# Minibinder variants against an NmrA-like domain-containing protein from Hypocreomycetidae

Target sequence, possibly one domain of the protein: MDDISFFIDMRNNVAALPGSGEVPVVFTHTFDVARFVAAALNLPVWERTSWIIGDRITWNDLAKQAQDVKGIPFHVTHDSIETLKAGVINELPSHPQFYDVYPKEHLQGFIAACGVMCEKGQANFTPERSLNELFPDIRPMTARDVLEKGWAAERE

Starting binder: MKDLELIFNAFNNQFSPDMLKAMEEAKKTGDLQVILDAYEEIYKDIAEKLEDPQLKFFFNIMSEEKLKEQKEAFEEVFK

In silico complex, binder last:
């Protein structure tokens, strides 16, 4: 289960986006993290912390891209910050498949907390320096690329 | 400390001093496994800080899935 699937259900063409959906979030695919780490092994010195920015996008834009990828209108709702702070979400049809592994109330509370953090800007990492700047030839996957790959895999 | 914040932050893609030590060793030896071991150790340390047993169980499953994905990613990149 990935971060996008918390709020966007590609199979059922629905989305329940956190808050306004207008606060940017950073997505970085694990393969891109590995690409930047491998490149960084050749650096002479490393900072105590380093940042990797895969893609920066809003949930509203990502839902629009999901519609564009499938060519089908999505039903899009927004969970208010007040609802999310209460640990409540609009359940997506894709969520129940995970309840055997993740108890429903804990998963819904986790998704709600993630939504609050997104609306507060805690996922909008804006470091002064990033590995992207050191390795401009590494072109990380966009959130759209991740959606397209995930949807292509689902259809197979 | 809020357990949900710890879990959310654990999956952010920033390096820690422990990760940098593993990168130095991997560079010297060519042993990719030290990087993967460092990720696993970071997740174990976070799991010890979680107070809710259900969230600890939840996090251990998520981190195992993440480690498998990380192994695949590093093996592909280091080919």
């Amino acid at each position: 289960m990935d971060d996008i699937s918390f709020f966007i259900d590609m199979r059922n063409n629905v989305a329940a986006l956190p808050g306004s959906g207008e606060v940017p979030v950073v997505f970085t695919h694990t393969f891109d993290v590995a690409r930047f780490v491998a490149a960084a092994l050749n650096l002479p010195v490393w900072e105590r912390t380093s940042w990797i920015i895969g893609d920066r996008i809003t949930w509203n834009d990502l839902a629009k891209q999901a519609q564009d990828v499938k060519g089908i209108p999505f039903h899009v709702t927004h969970d208010s910050i007040e609802t999310l702070k209460a640990g409540v979400i609009n359940e997506l049809p894709s969520h129940p498949q995970f309840y055997d592994v993740y108890p429903k109330e804990h998963l819904q509370g986790f998704i709600a907390a993630c939504g609050v953090m997104c609306e507060k800007g805690q996922a909008n990492f804006t470091p002064e320096r990033s590995l992207n700047e050191l390795f401009p030839d590494i072109r990380p996957m966009t959130a759209r690329d991740v959606l397209e790959k995930g949807w292509a895999a689902e259809r197979e | 400390m809020k357990d949900l914040e710890l879990i959310f932050n654990a999956f952010n893609n920033q390096f820690s001093p422990d990760m940098l030590k593993a990168m130095e060793e991997a560079k010297k030896t060519g042993d990719l496994q030290v990087i993967l071991d460092a990720y696993e150790e970071i997740y174990k340390d976070i799991a010890e800080k979680l107070e809710d047993p259900q969230l600890k169980f939840f996090f251990n499953i998520m981190s195992e899935e993440k480690l498998k994905e990380q192994k695949e990613a590093f093996e592909e990149v280091f080919k």

All structures are modeled, and every statement about binding is a prediction drawn from them, not a measurement.

## N12G, S16P, Q54K and L55V

Judged against the starting design, this variant's predicted hold on the target is looser. Glycine at the binder's position 12 gives up most of the contact with target Phe125. In binder helix 4, Val55 reaches target Phe110, but Ile61 loses target Val101 and Met62 loses target Tyr102. These nonpolar losses may outweigh the gain.

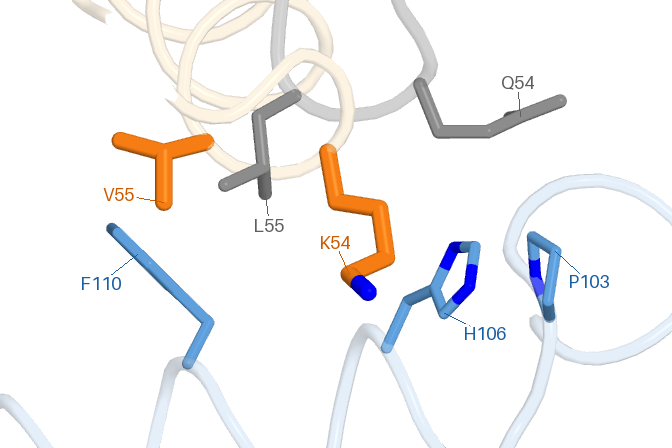
Q54K and L55V near target Pro103, His106 and Phe110, with old side chains gray, new ones orange and target residues blue. Each close-up shows one of several predicted models, with close polar atoms joined by dashes; some don't hold up in repeat predictions, and the text doesn't count them.

## Q54N, F74L and V77N

Together, these changes are predicted to impair binding. In binder helix 4, Asn54 gains a hydrogen bond to target His106, but Leu74 only grazes target Ala34 and Val37, where phenylalanine sat snugly. Binder Asn77 keeps valine's contacts while placing a polar amide against target Ala34, possibly a poor match.

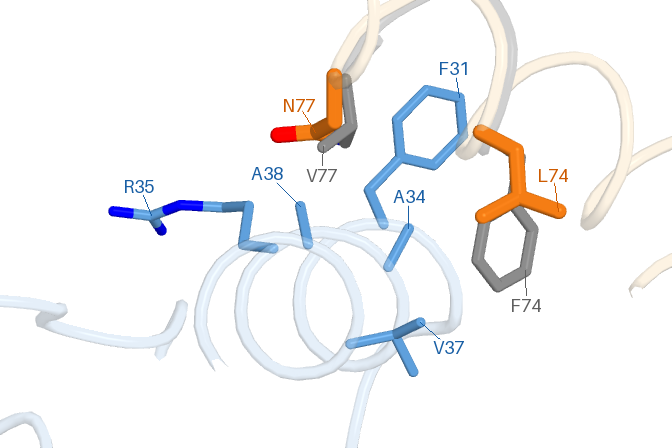
V77N and F74L beside target Ala34, Arg35 and Val37.

## F15V, F58M and K66R

The predicted call on this variant is essentially unchanged binding. Val15, in a binder loop, loses target Val37, Ile52 and Leu131 but keeps the backbone hydrogen bond to target Ser50, which may matter more than the ring. Binder Met58 adds target His106, while Arg66 drops lysine's hydrogen bond to target Thr30. The starting design remains the current lead.

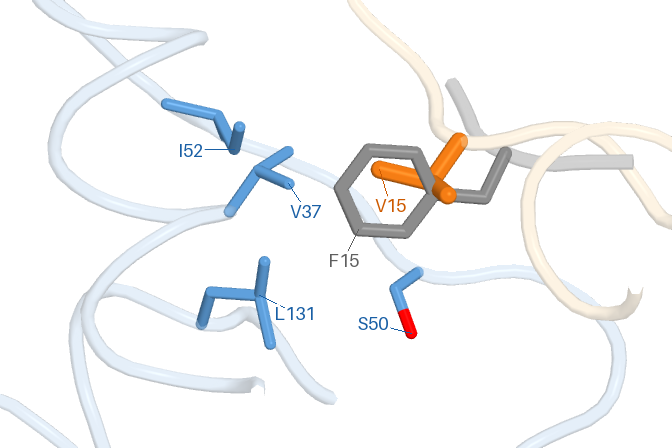
F15V with target Val37, Ser50, Ile52 and Leu131.

## Q14F, L20Y, F58Y and A73P

Compared with the current lead, this variant's modeled hold is far looser. Binder Phe14, Tyr20 and Tyr58 all form new hydrogen bonds to the target backbone, yet binder Lys66 and Glu69 lose theirs to target Thr30. Proline at position 73 lacks the amide hydrogen a helix needs, so it may distort helix 4 where it meets target Thr30 and Phe31.

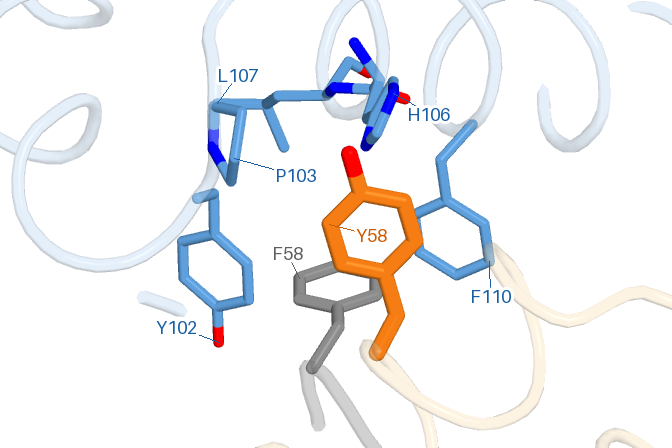
F58Y among target Tyr102, His106, Leu107 and Phe110.

## F8E, S16W, F58Y and E72Q

Introduced into this binder, these changes are expected to impair binding. Glu8, in binder helix 1, loses target Cys114 and leaves a carboxylate against nonpolar target Met117, a plausible cost. Binder Tyr58 loses target Leu107 and this time makes no hydrogen bond to the target, while the large Trp16 only brushes target Arg48, as serine did.

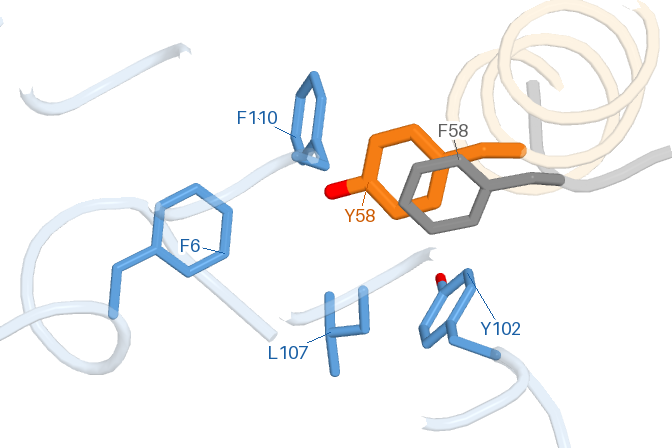
F58Y near target Tyr102, Leu107 and Phe110.

## K66Y and A73V

The prediction for this pair is greatly reduced binding. Binder Tyr66 rests against target Thr30 without lysine's hydrogen bond. Binder Val73 leaves target Thr30, keeps Phe31 and picks up Ala34 and Arg35. Its branched side chain may be too bulky where the binder and target helices approach closely, though the two changes cannot be separated.

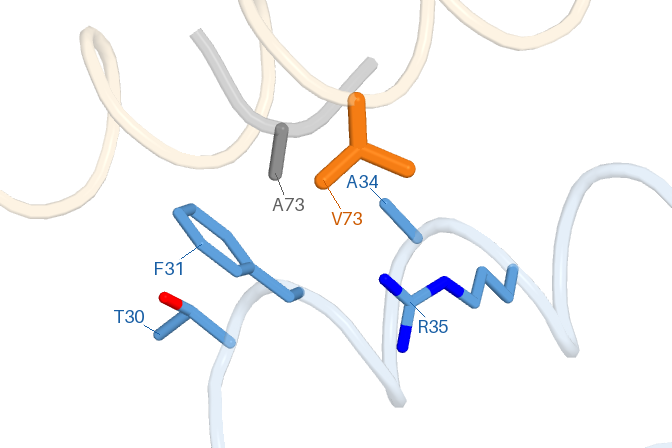
A73V against target Thr30, Phe31, Ala34 and Arg35.

## N13G, F15L, I35L and F58V

Against the current lead, this variant's predicted hold is firmer. Where the binder's Asn13 only skimmed the target, Gly13 forms a backbone hydrogen bond with target Ile52, and Leu15 keeps the one with target Ser50. Glycine's flexibility may help the loop settle along this strand.

In binder helix 4, the smaller Val58 trades target Leu107 for His106, and Met62 reaches target Phe6. Binder Leu35 stays peripheral. All four changes carry forward in the new lead.

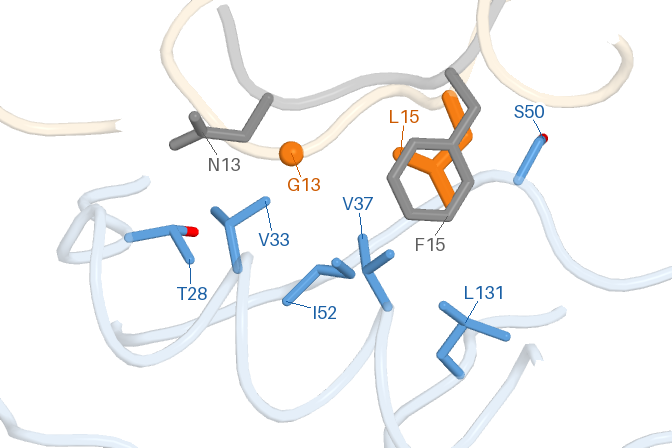
F15L and N13G with target Val37, Ser50 and Ile52.

## Q14K, L15T, Q54I and F57Y

These changes have no clear effect on predicted binding. Binder Thr15 loses target Val37 but keeps the backbone pairing with target Ser50 and adds a side-chain hydrogen bond to that backbone. Binder Lys14 adds target Thr49, while Ile54 and Tyr57 keep their predecessors' partners. Position 15 again seems tolerant when its backbone bond survives.

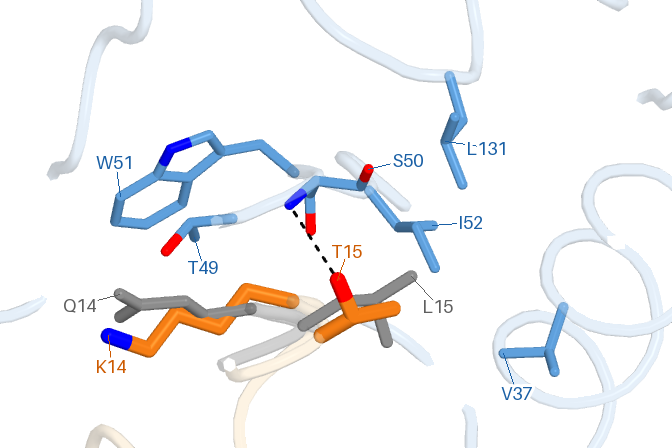
L15T and Q14K near target Thr49, Ser50 and Trp51.

## L4R, K27S and V58I

The computed call here is reduced binding. Arg4, in binder helix 1, extends to target Val116 and Met117 but brings its positive charge close to target Lys120, a likely repulsion. Binder Ser27 loses lysine's hydrogen bond to the backbone of target Leu43. Binder Ile58 adds target Leu107, but Glu69 loses its hydrogen bond to target Thr30.

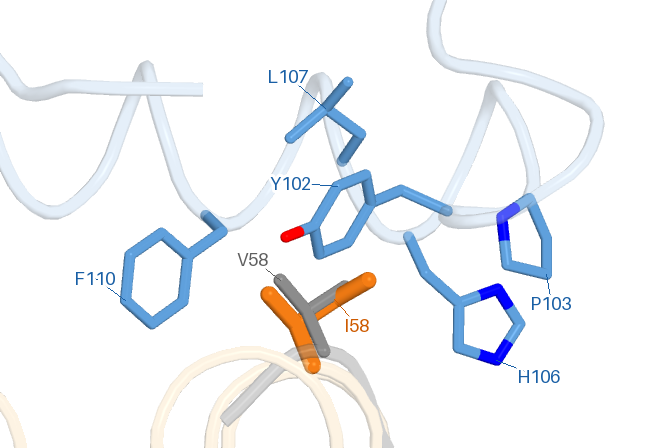
V58I among target Tyr102, His106, Leu107 and Phe110.

## F8Y and L20N

Set beside the current lead, this variant is predicted to hold the target more firmly. Binder Tyr8 keeps the ring contacts with target Met117, Ala123 and Phe125 and adds a hydrogen bond to the backbone of target Val26. In binder helix 2, Asn20 replaces a loosely engaged leucine, settling against target Trp46 and bonding to the backbone of target Glu47 and Arg48.

Both changes supply polar partners for the target's main chain, which may explain the gain. Both are kept in the new lead.

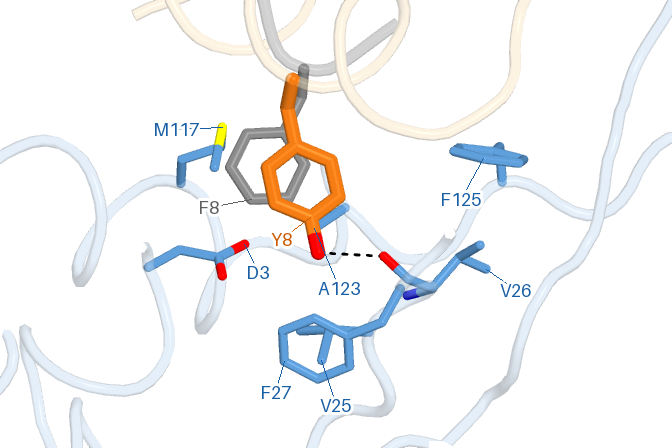
F8Y with target Val26, Met117, Ala123 and Phe125.

## Y8A, N9I, F57L and F74T

In this binder, these changes leave predicted binding about the same. Binder Ala8 retains only target Met117, and Thr74 gives up most of its contact with target Ala34 and Val37. Meanwhile, binder Ile9 takes over target Phe125, and Ile7 and Phe11 meet target Phe110. These gains may compensate, so neither aromatic ring appears indispensable. The current lead stays.

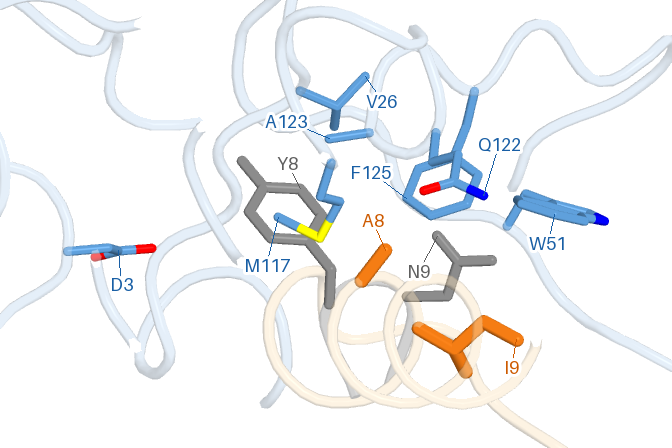
Y8A and N9I near target Val26, Trp51, Met117 and Phe125.

## L4F, E24M and F59L

The predicted call is weaker binding. Binder Phe4 meets target Phe110, Ala113 and Cys114 just as leucine did, and Met24 and Leu59 also keep the old partners, so the changed residues' contacts do not explain the result. Elsewhere, binder Asn9, Asn20 and Phe57 slip away from target Trp51, Trp46 and His106, respectively.

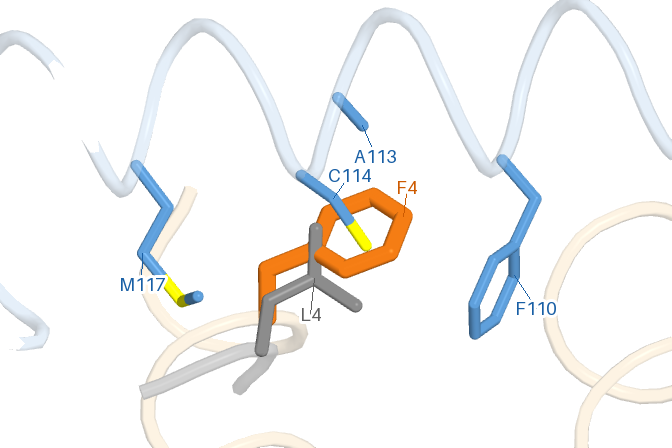
L4F beside target Phe110, Ala113 and Cys114.

## Q14K, L35P, F57N and E76R

Relative to the current lead, this variant's computed hold is much looser. Binder Lys14 and Arg76 keep their target partners, while Asn57 exchanges ring contacts with target Pro103 and His106 for a hydrogen bond to His106. Position 35 hardly meets the target, but proline there could disrupt binder helix 3 and the fold supporting the interface.

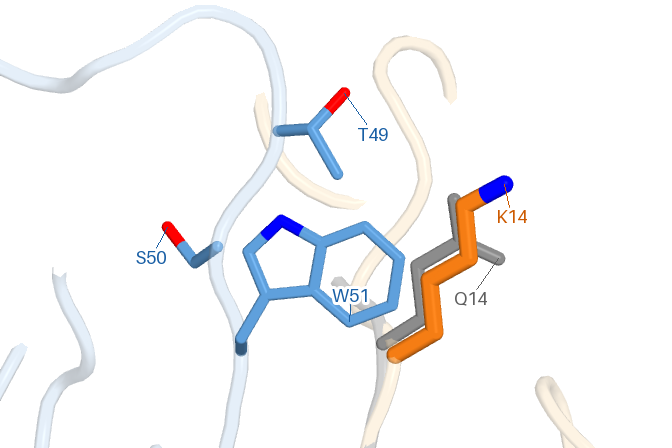
Q14K alongside target Thr49, Ser50 and Trp51.

## Y8L, Q70N, F74W and F78L

This set is predicted to impair binding severely. Binder Leu8 loses target Val26, including the hydrogen bond, and its contact with Phe125. Near the end of binder helix 4, Trp74 adds target Ala38, but Leu78 loses both Ala38 and Leu41. Since an earlier variant tolerates alanine at position 8, the helix 4 changes may contribute substantially.

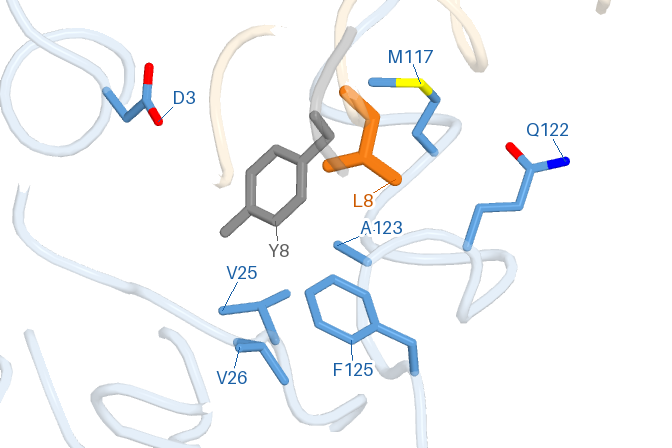
Y8L near target Val26, Met117, Ala123 and Phe125.

## M23F, A73Q and E76D

The models call for sharply reduced binding here. Binder Phe23 keeps target Ala40, Leu41 and Trp46 and adds Val37, but the shorter Asp76 no longer reaches target Phe31, and Gly13 loses its backbone bond to target Ile52. Binder Gln73 keeps alanine's partners, though its bulk may strain the close approach to target Thr30 and Phe31.

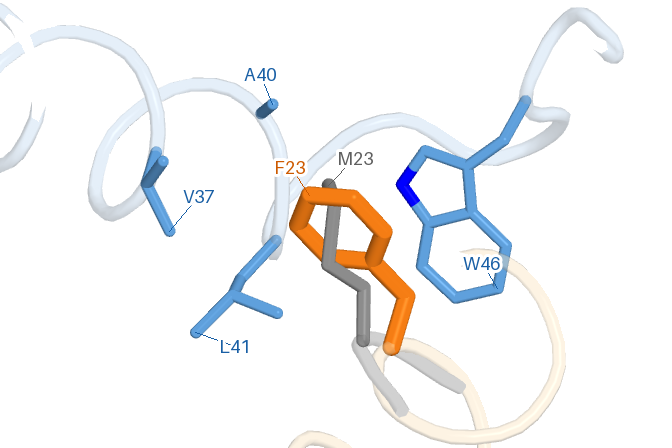
M23F among target Val37, Ala40, Leu41 and Trp46.

## G13W, M23L, K27L and E76I

Judged against the current lead, this variant's predicted grip is far looser. Binder Trp13 reaches target Val33 and Val37 but loses glycine's backbone bond to Ile52. Binder Leu23 swaps target Ala40 for Val37, and Leu27 cannot make lysine's hydrogen bond to the backbone of target Leu43. The added nonpolar bulk may fit poorly while also displacing polar contacts.

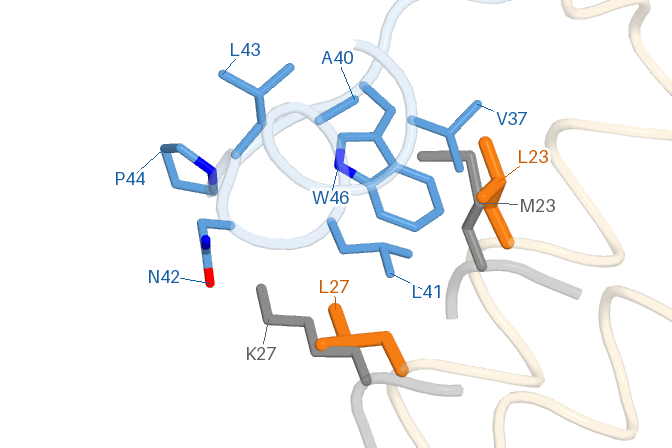
M23L and K27L near target Val37, Leu41, Leu43 and Trp46.

## E5I, L55K and E72Q

Once introduced, these changes are expected to weaken binding. Binder Ile5 loses glutamate's contact with target Gln122, and Tyr8 loses its close fit against target Val26. Binder Lys55 lies against target Phe110 and Ala113, a nonpolar surface that may suit leucine better than a charged side chain.

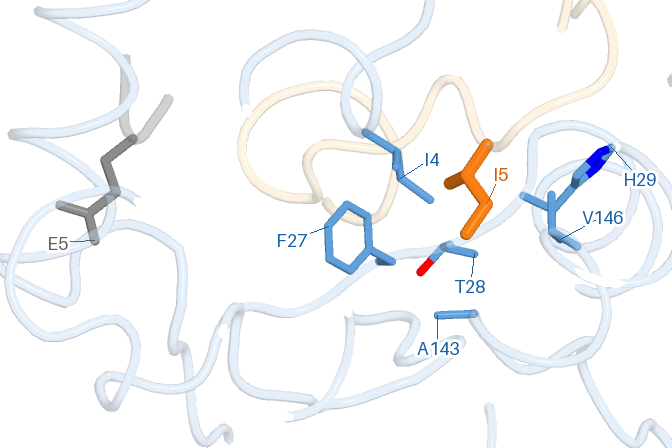
E5I, with the old binder laid onto the new pose, and target Phe27, Thr28 and His29.

## N9R, Q14V and P17E

The predicted call on this variant is enhanced binding. Binder Arg9 and Val14 each keep target Trp51 and add Phe125. At the start of binder helix 2, Glu17 forms a salt bridge and a backbone hydrogen bond with target Arg48, where proline offered neither a charge nor an amide hydrogen.

These gains plausibly outweigh the lost bonds from binder Gly13 to target Ile52 and from binder Asn20 to target Arg48. All three changes pass into the new lead.

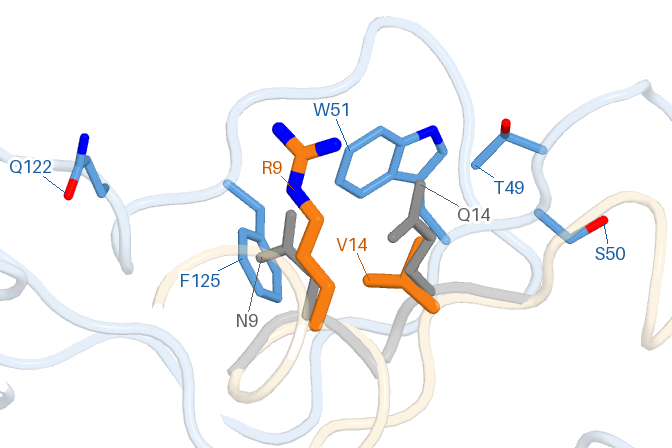
Q14V and N9R beside target Trp51 and Phe125.

## M1F, M62W, E69K and E72D

Against the current lead, this variant's modeled hold is looser. Binder Phe1 adds target Val116, and Trp62 adds target Asp3 and a hydrogen bond to the backbone of target Met1. However, binder Lys69 loses glutamate's hydrogen bond to target Thr30, and Lys66 loses its own. Releasing that polar anchor may cost more than the larger rings return.

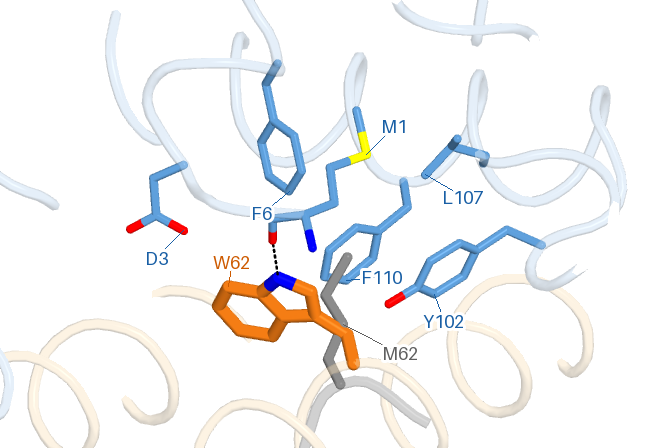
M62W near target Met1, Asp3, Phe6 and Phe110.

## The final design

The best design carries F8Y, N9R, N13G, Q14V, F15L, P17E, L20N, I35L and F58V. It is predicted to bind far better than the start, with a confidently modeled interface.

Final binder: MKDLELIYRAFNGVLSEDMNKAMEEAKKTGDLQVLLDAYEEIYKDIAEKLEDPQLKFVFNIMSEEKLKEQKEAFEEVFK

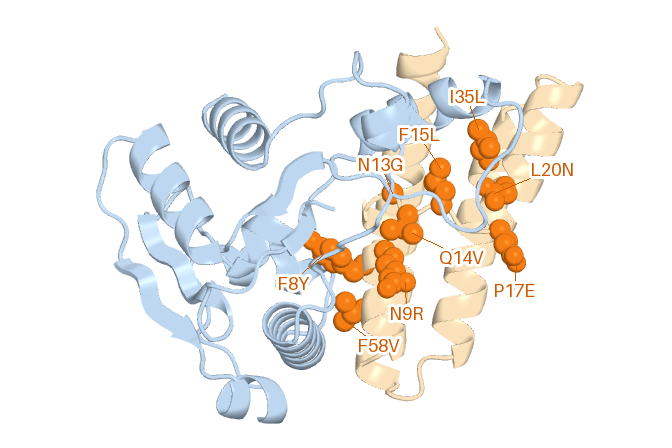
The final complex, with the target pale blue, the binder pale orange and side chains that differ from the start as orange spheres.

## What this target wants from a binder

The predictions favor nonpolar contact combined with hydrogen bonds to the target's backbone, although changes always come in groups and individual preferences are inferred.

In binder helix 1, they favor leucine at position 4 against target Phe110 and Ala113, and tyrosine at 8, reaching the Val26 backbone, though alanine is tolerated alongside other changes. Binder Arg9 and Val14 cover target Trp51 and Phe125. In the loop, glycine suits position 13, while 15 accepts several side chains that keep the backbone bond to target Ser50.

In helix 2, the models favor acidic Glu17 opposite target Arg48, polar Asn20 and Lys27 for the target backbone at Glu47 and Leu43, and flexible Met23 against target Leu41 and Trp46.

In helix 4, they favor nonpolar Leu55, Val58, Ile61 and Met62 across the target patch around Tyr102 and Phe110. Binder Lys66 and especially Glu69 supply hydrogen bonds to target Thr30, small Ala73 and longer Glu76 meet target Phe31, and Phe74, Val77 and Phe78 line the target helix from Ala34 to Leu41.

The predictions argue against proline within the binder's helices, positive charge near target Lys120 and charged groups on nonpolar patches. Every variant that replaces binder Met23, Ala73 or Glu76 fares far worse in the models, and extra contacts from a larger side chain are no reliable sign of a better design.